# Reviewing a nanobody interface with a Rhizobiaceae DUF7674 protein

The target, a DUF7674 domain-containing protein from Rhizobiaceae: MNATEFTDRLRILLPEFTRIEERLKLEFFPAPIGIVSLCGEVGWHIAANFHSLRNLRALFEVIEAAMARGNDGLKNAVATGLIEGLISSSDNHLSEWEIIVPYLGMESKVYADAWIKFTDTGTISE

The starting nanobody: EVQLVESGGGVVQPGGSLRLSCVASRIISNLGMKAWYRQTPGNQRDWLATIALFGSAEYADSVKGRFTVSRDNAKNTVYLQMNSLRPEDTALYYCRDWFPKYWGQGTLVTVSS

In silico complex, binder last:
Amino acid sequence: MNATEFTDRLRILLPEFTRIEERLKLEFFPAPIGIVSLCGEVGWHIAANFHSLRNLRALFEVIEAAMARGNDGLKNAVATGLIEGLISSSDNHLSEWEIIVPYLGMESKVYADAWIKFTDTGTISE
Amino acid sequence: EVQLVESGGGVVQPGGSLRLSCVASRIISNLGMKAWYRQTPGNQRDWLATIALFGSAEYADSVKGRFTVSRDNAKNTVYLQMNSLRPEDTALYYCRDWFPKYWGQGTLVTVSS
Repeated sequence: MNATEFTDRLRILLPEFTRIEERLKLEFFPAPIGIVSLCGEVGWHIAANFHSLRNLRALFEVIEAAMARGNDGLKNAVATGLIEGLISSSDNHLSEWEIIVPYLGMESKVYADAWIKFTDTGTISE
Repeated sequence: EVQLVESGGGVVQPGGSLRLSCVASRIISNLGMKAWYRQTPGNQRDWLATIALFGSAEYADSVKGRFTVSRDNAKNTVYLQMNSLRPEDTALYYCRDWFPKYWGQGTLVTVSS
């Protein structure tokens, strides 16, 4: 799975994907949208609208397919962008992480757990 | 209050190098994605680079190969190493927190002979 194949599937499954894409095109102009940044925005959006979105199971299946079978660039973008966006939106009280966790596939969960563990042990605190 | 503070700007000759820093002014558990932008008078802010928590980075084509973004998560600090600077790199450089969307005050880079 490459980035184009992934974004085409998201455009079908996620009603606001085209609006997100259009907004980022304006923000990134004249540069093309970065795939990590796009994935981050998607992850944030999914968590922020978790209770109102349809197709959640299909969305998370596509996310897991990218994590498991994506090319290296796509895997990196989904892991470091989309999964971080999901967690960051939850940390900002836009959704509850506990309700999202059951939708994560194996590769997505491994990354999310590592991210959370790092922030619990690597944060600057006394 | 103030969340992000950029530093390291200055005057440099063409071909020179500068390293910008972006540090949170308060210690908070905000380790999300960060980005660098720049702005010239009369124009919008231009995206330059994005960096995720574990160091994954993206670059605008205009700076790819010359600029490198990095981070030190223990210091909640993001860096922009700028090499092979050109007069067209003259701008006000901003650090941005991705979520929530916060901007620093900017640090001025002037590239002139």

All structures and binding outcomes here were computed, and none was measured experimentally. Numbering runs sequentially along each chain, without an antibody scheme.

The site was mostly helical. The binder's CDR2 lay against target G34–S37, T80 and the aromatic patch of Y111, W115 and F118, while CDR3 reached target E27, F28, E41 and W44. Each round altered the best design so far, called the incumbent.

## CDR2 and the tip of CDR3

Round 1 tried A52L and E58A, and the variant showed much poorer predicted binding. Binder A52 had rested against target T80, while binder E58 hydrogen-bonded to the target's I35–S37 backbone and S37 side chain. Alanine cannot make those side-chain bonds, and leucine may have crowded T80, but the model found no reliable placement to check either idea.

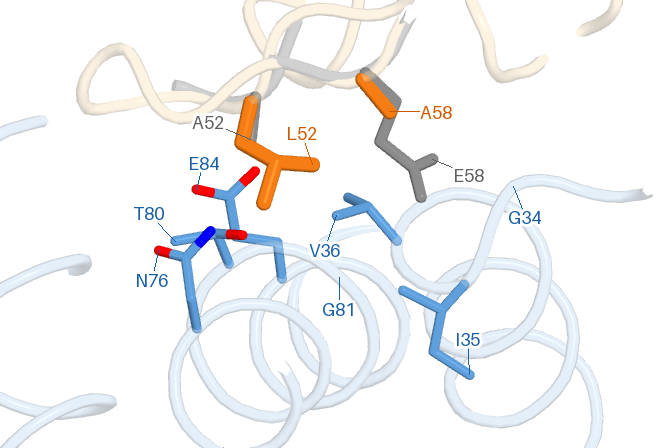
A52L and E58A laid onto the earlier pose near target G34–V36 and T80, with old side chains gray, new ones orange and target residues blue. Each close-up shows one of several predicted models, with close polar atoms joined by dashes; the text follows the consensus of the predictions, so the two can differ.

In round 2, predicted binding with F99W and P100R improved, and the variant became the incumbent. Binder F99 had touched target G40, E41 and W44. Tryptophan gave up E41 but extended to target E84, G85 and S88, hydrogen-bonding to E84 and S88. Neither proline nor arginine at 100 engaged the target much, so the larger ring was the likelier contributor, though it was not tested alone.

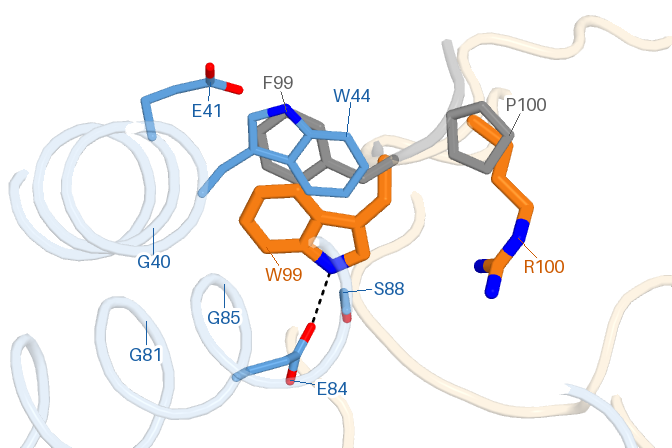
F99W and P100R with target G40, E41, W44, E84 and S88.

Round 3 introduced E58Y and W99N, and the modelled hold on the target was far looser than the incumbent's. No dependable pose emerged. The substitutions removed both the carboxylate at target I35–S37 and the ring spanning target W44 to S88, and either loss could have been responsible.

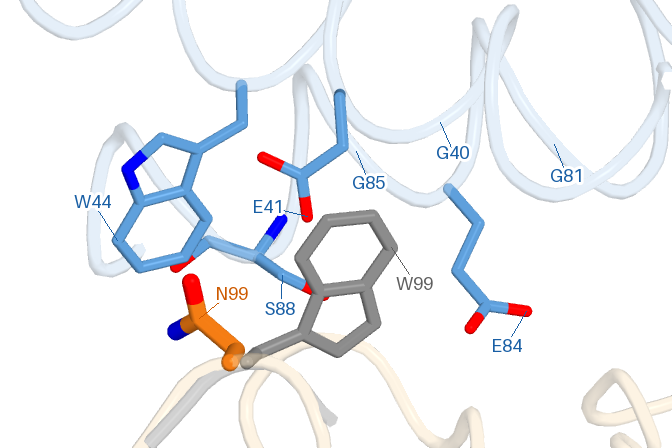
W99N laid onto the earlier pose near target W44, E84 and S88.

Round 4 paired L53F with E58D, and according to the prediction the variant bound much worse than the incumbent. Phenylalanine kept leucine's contacts with target W115, F118 and T119. Aspartate kept the bonds to target V36 and S37 but missed I35. Binder N73 also left target F118, and binder W99 fitted less closely against target E84. These modest changes did not explain so large a drop.

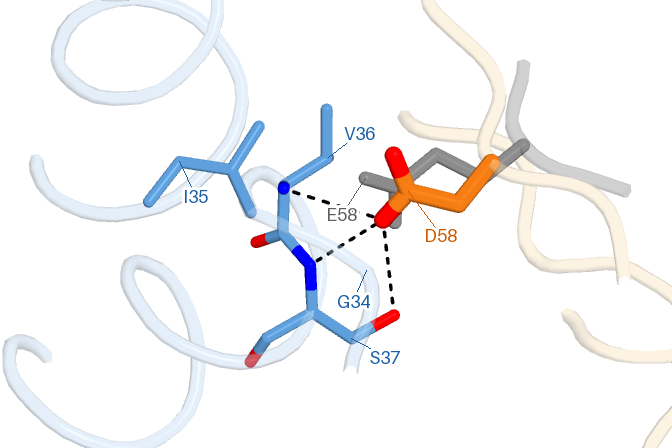
E58D with target G34, I35, V36 and S37.

When E58D and W99Y were introduced in round 5, predicted binding was greatly improved, and both were carried forward. This time aspartate made all of glutamate's hydrogen bonds, and binder T50 bonded to target S37. Tyrosine covered the same surface as tryptophan and kept the bond to target E84, exchanging the S88 bond for one to the target's G85 backbone. The credit could not be divided, but the result pointed to L53F as the likelier liability in round 4.

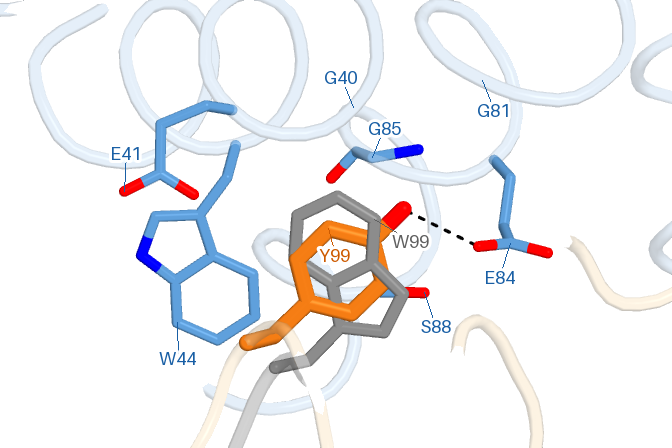
W99Y with target G40, W44, E84, G85 and S88.

Round 6 tested S56G alone, and the variant showed better predicted binding, becoming the incumbent. Serine had touched target V36 and hydrogen-bonded to target T80, whereas glycine only grazed them and target N76. Since losing contacts helped, the loop may have benefited from extra room or from glycine's backbone freedom.

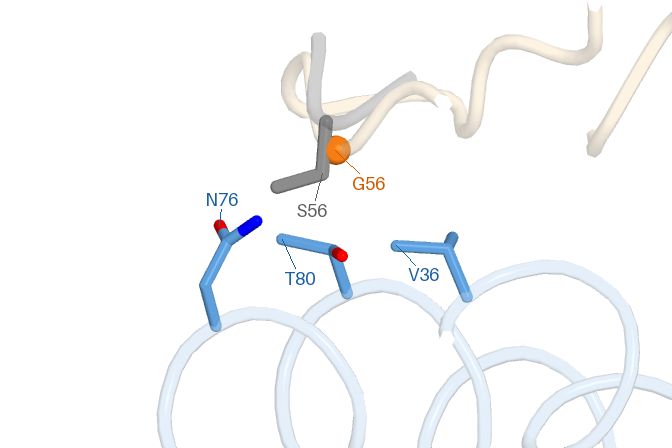
S56G with target V36, N76 and T80.

## Around target W44 and G34–S37

In round 7, predicted binding with Y99R and R100S worsened sharply. Arginine at 99 formed a salt bridge with target E41 and still touched target W44, but lost tyrosine's contacts with target G40, E84, G85 and S88. In the incumbent, binder R100 lay against W44 and bonded to the S88 backbone, and serine did neither. The new charge pair apparently could not compensate.

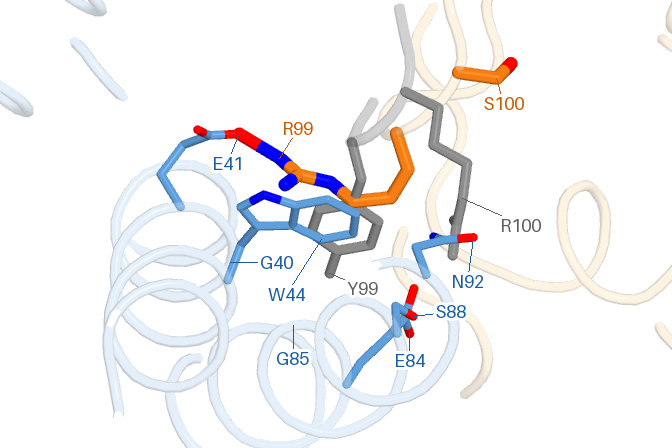
Y99R and R100S with target E41, W44, E84 and S88.

Round 8 brought D58L and R100N, and the variant's computed grip was much looser than the incumbent's, with no trustworthy pose. Leucine resembles aspartate in shape but cannot accept hydrogen bonds from the target's I35–S37 backbone. That was a plausible cause, although binder R100 was replaced too.

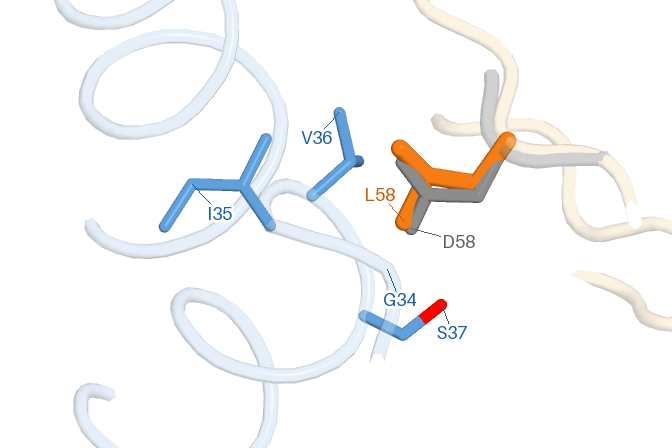
D58L laid onto the earlier pose near target G34–S37.

Round 9 combined A57M with D58I, and the variant was predicted to bind far worse than the incumbent. Its placement was again uncertain. Binder A57 had only brushed target V36, so suspicion fell mainly on the lost carboxylate at 58, though methionine's bulk could also have interfered.

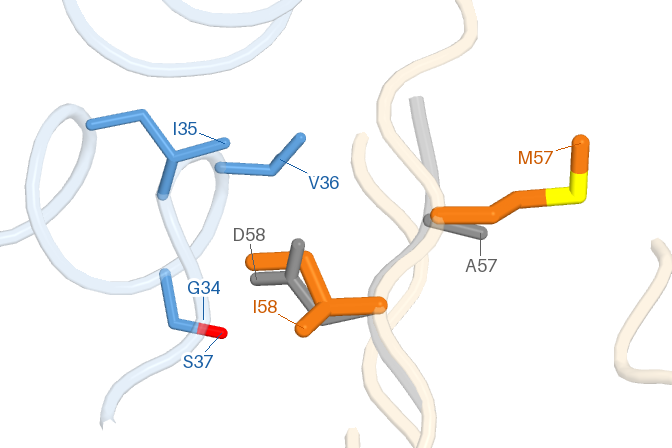
A57M and D58I laid onto the earlier pose near target G34–S37.

## Around target W115, T80 and E84

When I28L and L53I were introduced in round 10, predicted binding was weakened. Binder residue 28 lost its contact with target T119. Isoleucine at 53 kept the backbone bond to target E84 and still touched target W115, but leaned against E84 and left target F118. Branching nearer the backbone may have suited this aromatic patch less well.

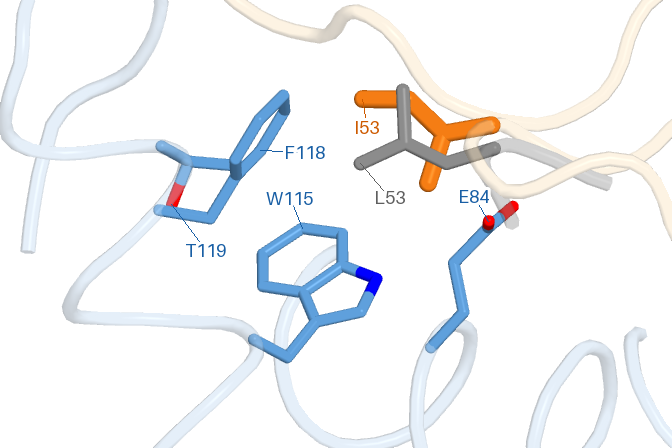
L53I with target E84, W115, F118 and T119.

Round 11 tried L53R and G56E, and the variant showed much poorer predicted binding. The model could not place it with confidence. Arginine replaced a hydrophobic contact with target W115 and F118, while glutamate added bulk and charge beside target V36 and N76. Either could have disrupted the fit.

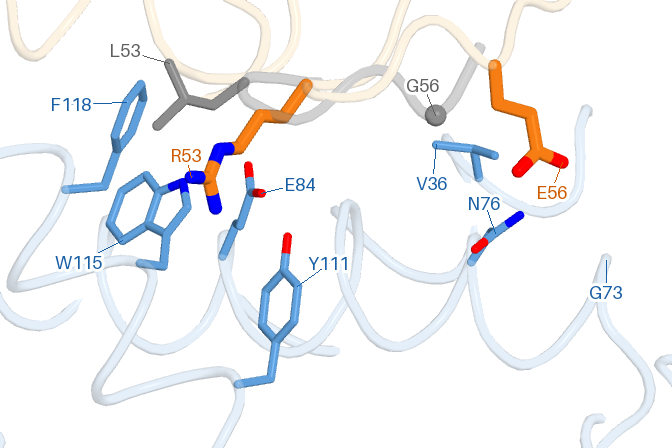
L53R and G56E laid onto the earlier pose near target V36, N76, W115 and F118.

In round 12, predicted binding with Y99I alone worsened markedly. Isoleucine still touched target G40, W44 and S88, but lost tyrosine's packing and hydrogen bonds at target E84 and G85. Binder W98 also lost its bond to target E41. Hydrophobicity alone seemed insufficient at 99, without the ring's reach and its polar tip.

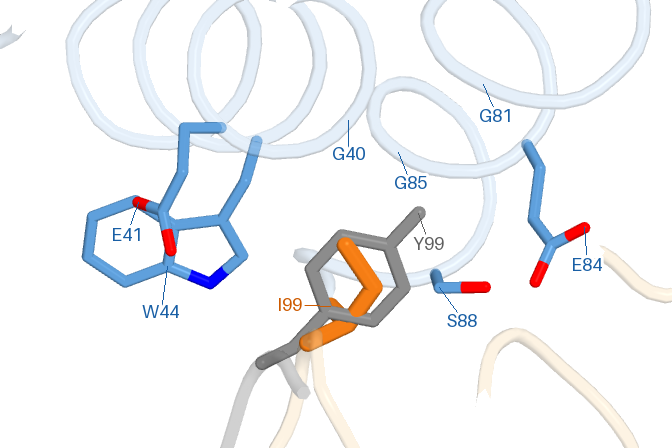
Y99I with target G40, W44, E84, G85 and S88.

Round 13 tested G56L alone, and the modelled hold was far looser than the incumbent's. Leucine pressed against target V36, N76 and T80, which glycine had hardly met. Meanwhile, hydrogen bonds disappeared from binder D58 to target I35, binder W98 to target S37, and binder Y99 to target E84. The added bulk probably nudged the nanobody out of position.

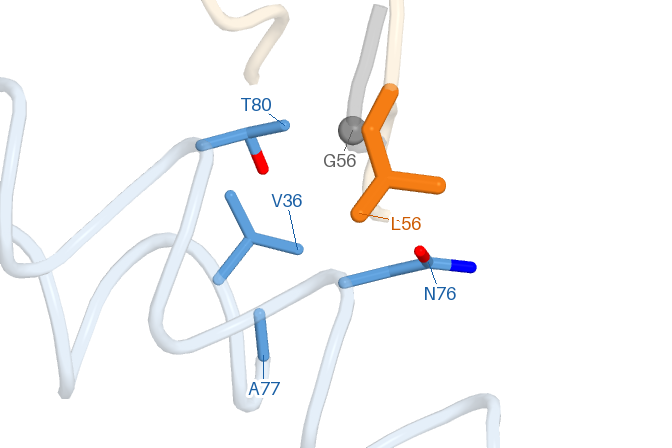
G56L with target V36, N76 and T80.

## The aromatic contacts and their neighbors

Round 14 paired F54W with Y99K, and according to the prediction the variant bound much worse than the incumbent. Tryptophan kept phenylalanine's contacts with target Y111, W115 and F118 and added target A114. Lysine retained only target W44, and binder W98 slipped off target L24 and F28. Binder R100 gained a salt bridge with target E27, but the lost tyrosine probably outweighed it.

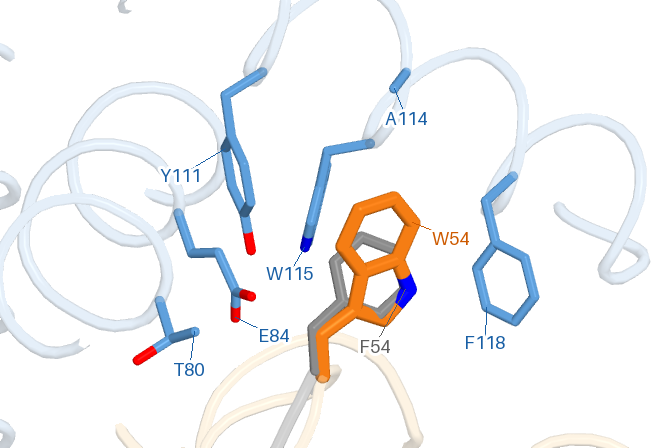
F54W with target Y111, A114, W115 and F118.

When F54A and Y99V were introduced in round 15, predicted binding was severely weakened, and no credible pose remained. Alanine was presumably too small to cover the target's aromatic patch, and valine too short to bridge target W44 and E84. Their separate costs were unknown.

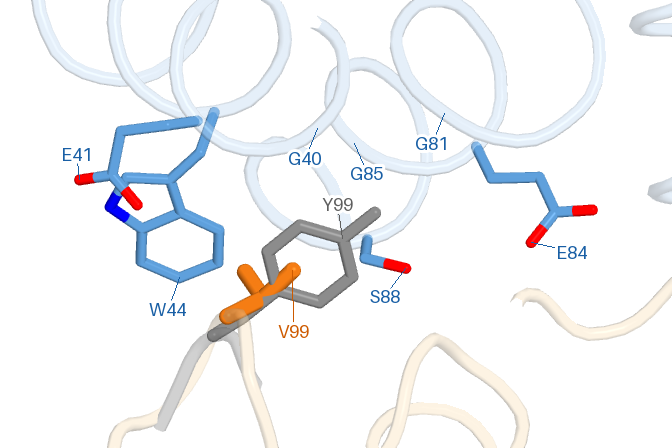
Y99V laid onto the earlier pose near target G40, W44 and E84.

Round 16 tried I28A and R100F, and the variant showed essentially unchanged predicted binding, so the incumbent stayed. Alanine lost the contact with target T119. Phenylalanine kept arginine's contact with target W44 but not its bond to the target's S88 backbone. Both lost interactions seemed dispensable, unless the substitutions offset each other.

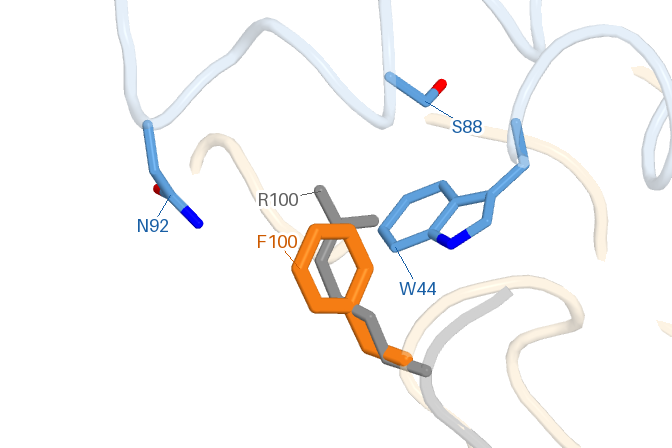
R100F with target W44, S88 and N92.

In round 17, predicted binding with W98F and Y99F worsened. At 98, phenylalanine stayed near target S37 and E41 but lost tryptophan's hydrogen bonds to them and its reach to target L24 and F28. At 99, the ring kept its packing but no longer bonded to target E84 or G85. This suggested that the polar groups on these rings mattered, although neither was isolated.

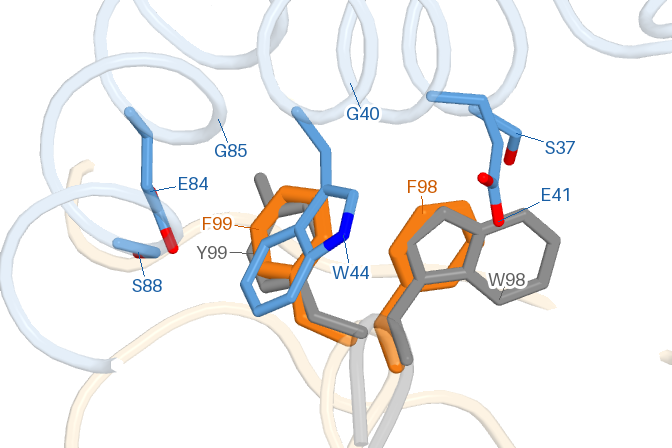
W98F and Y99F with target S37, E41, W44, E84 and G85.

Round 18 introduced G56V and R100K, and the computed hold was much looser than the incumbent's. Valine settled against target T80, while lysine left target W44 and S88 and only skimmed target N92. As with G56L, the bonds from binder W98 to target S37 and binder Y99 to target E84 vanished. That repetition implicated bulk at 56, though lysine may have contributed.

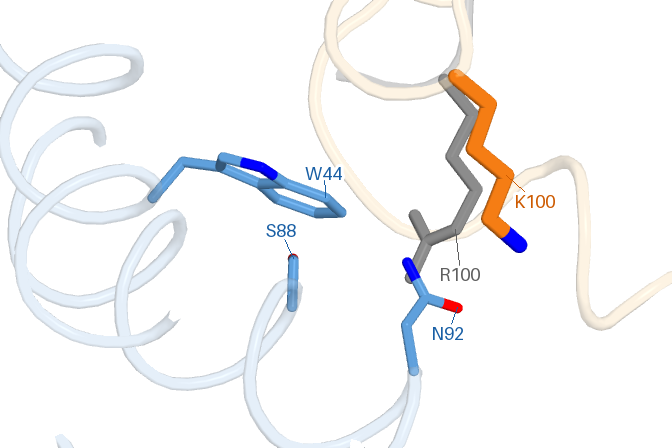
R100K with target W44, S88 and N92.

## What the predictions favor at this site

The best design came from round 6 and differed from the start by S56G, E58D, F99Y and P100R. It was predicted to bind far better than the start, with a confidently modelled interface.

Its sequence: EVQLVESGGGVVQPGGSLRLSCVASRIISNLGMKAWYRQTPGNQRDWLATIALFGGADYADSVKGRFTVSRDNAKNTVYLQMNSLRPEDTALYYCRDWYRKYWGQGTLVTVSS

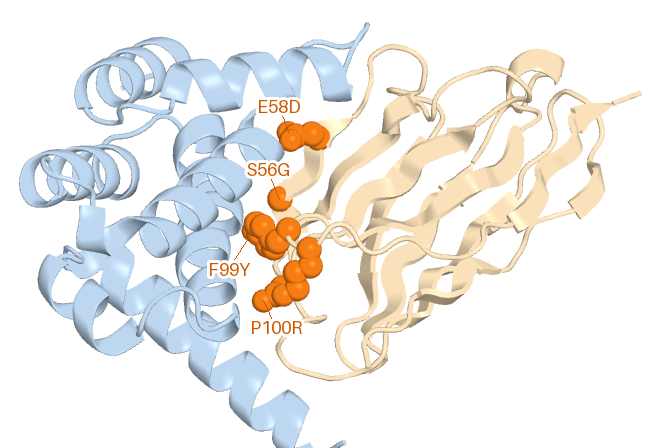
The final complex, with the target pale blue, the binder pale orange and side chains that differ from the start as orange spheres.

The predictions favor a carboxylate at binder position 58, aspartate in the best design, facing the target's I35–S37 backbone. At binder position 99 they favor an aromatic ring with a hydrogen-bond donor, tyrosine in the best design, reaching from target W44 to E84 and G85. Binder W98 complements it by covering target L24 and F28 and bonding to S37 and E41.

The target's aromatic patch appears well served by binder L53 and F54, although neither was varied alone. Glycine is preferred at binder position 56. Binder positions 28 and 100 look more tolerant, with arginine or phenylalanine at 100 able to rest against target W44.

The predictions argue against bulk at 56, nonacidic residues at 58, and aliphatic or positively charged residues at 99. Added contacts and salt bridges did not rescue variants that disturbed the hydrogen bonds around target S37 and E84.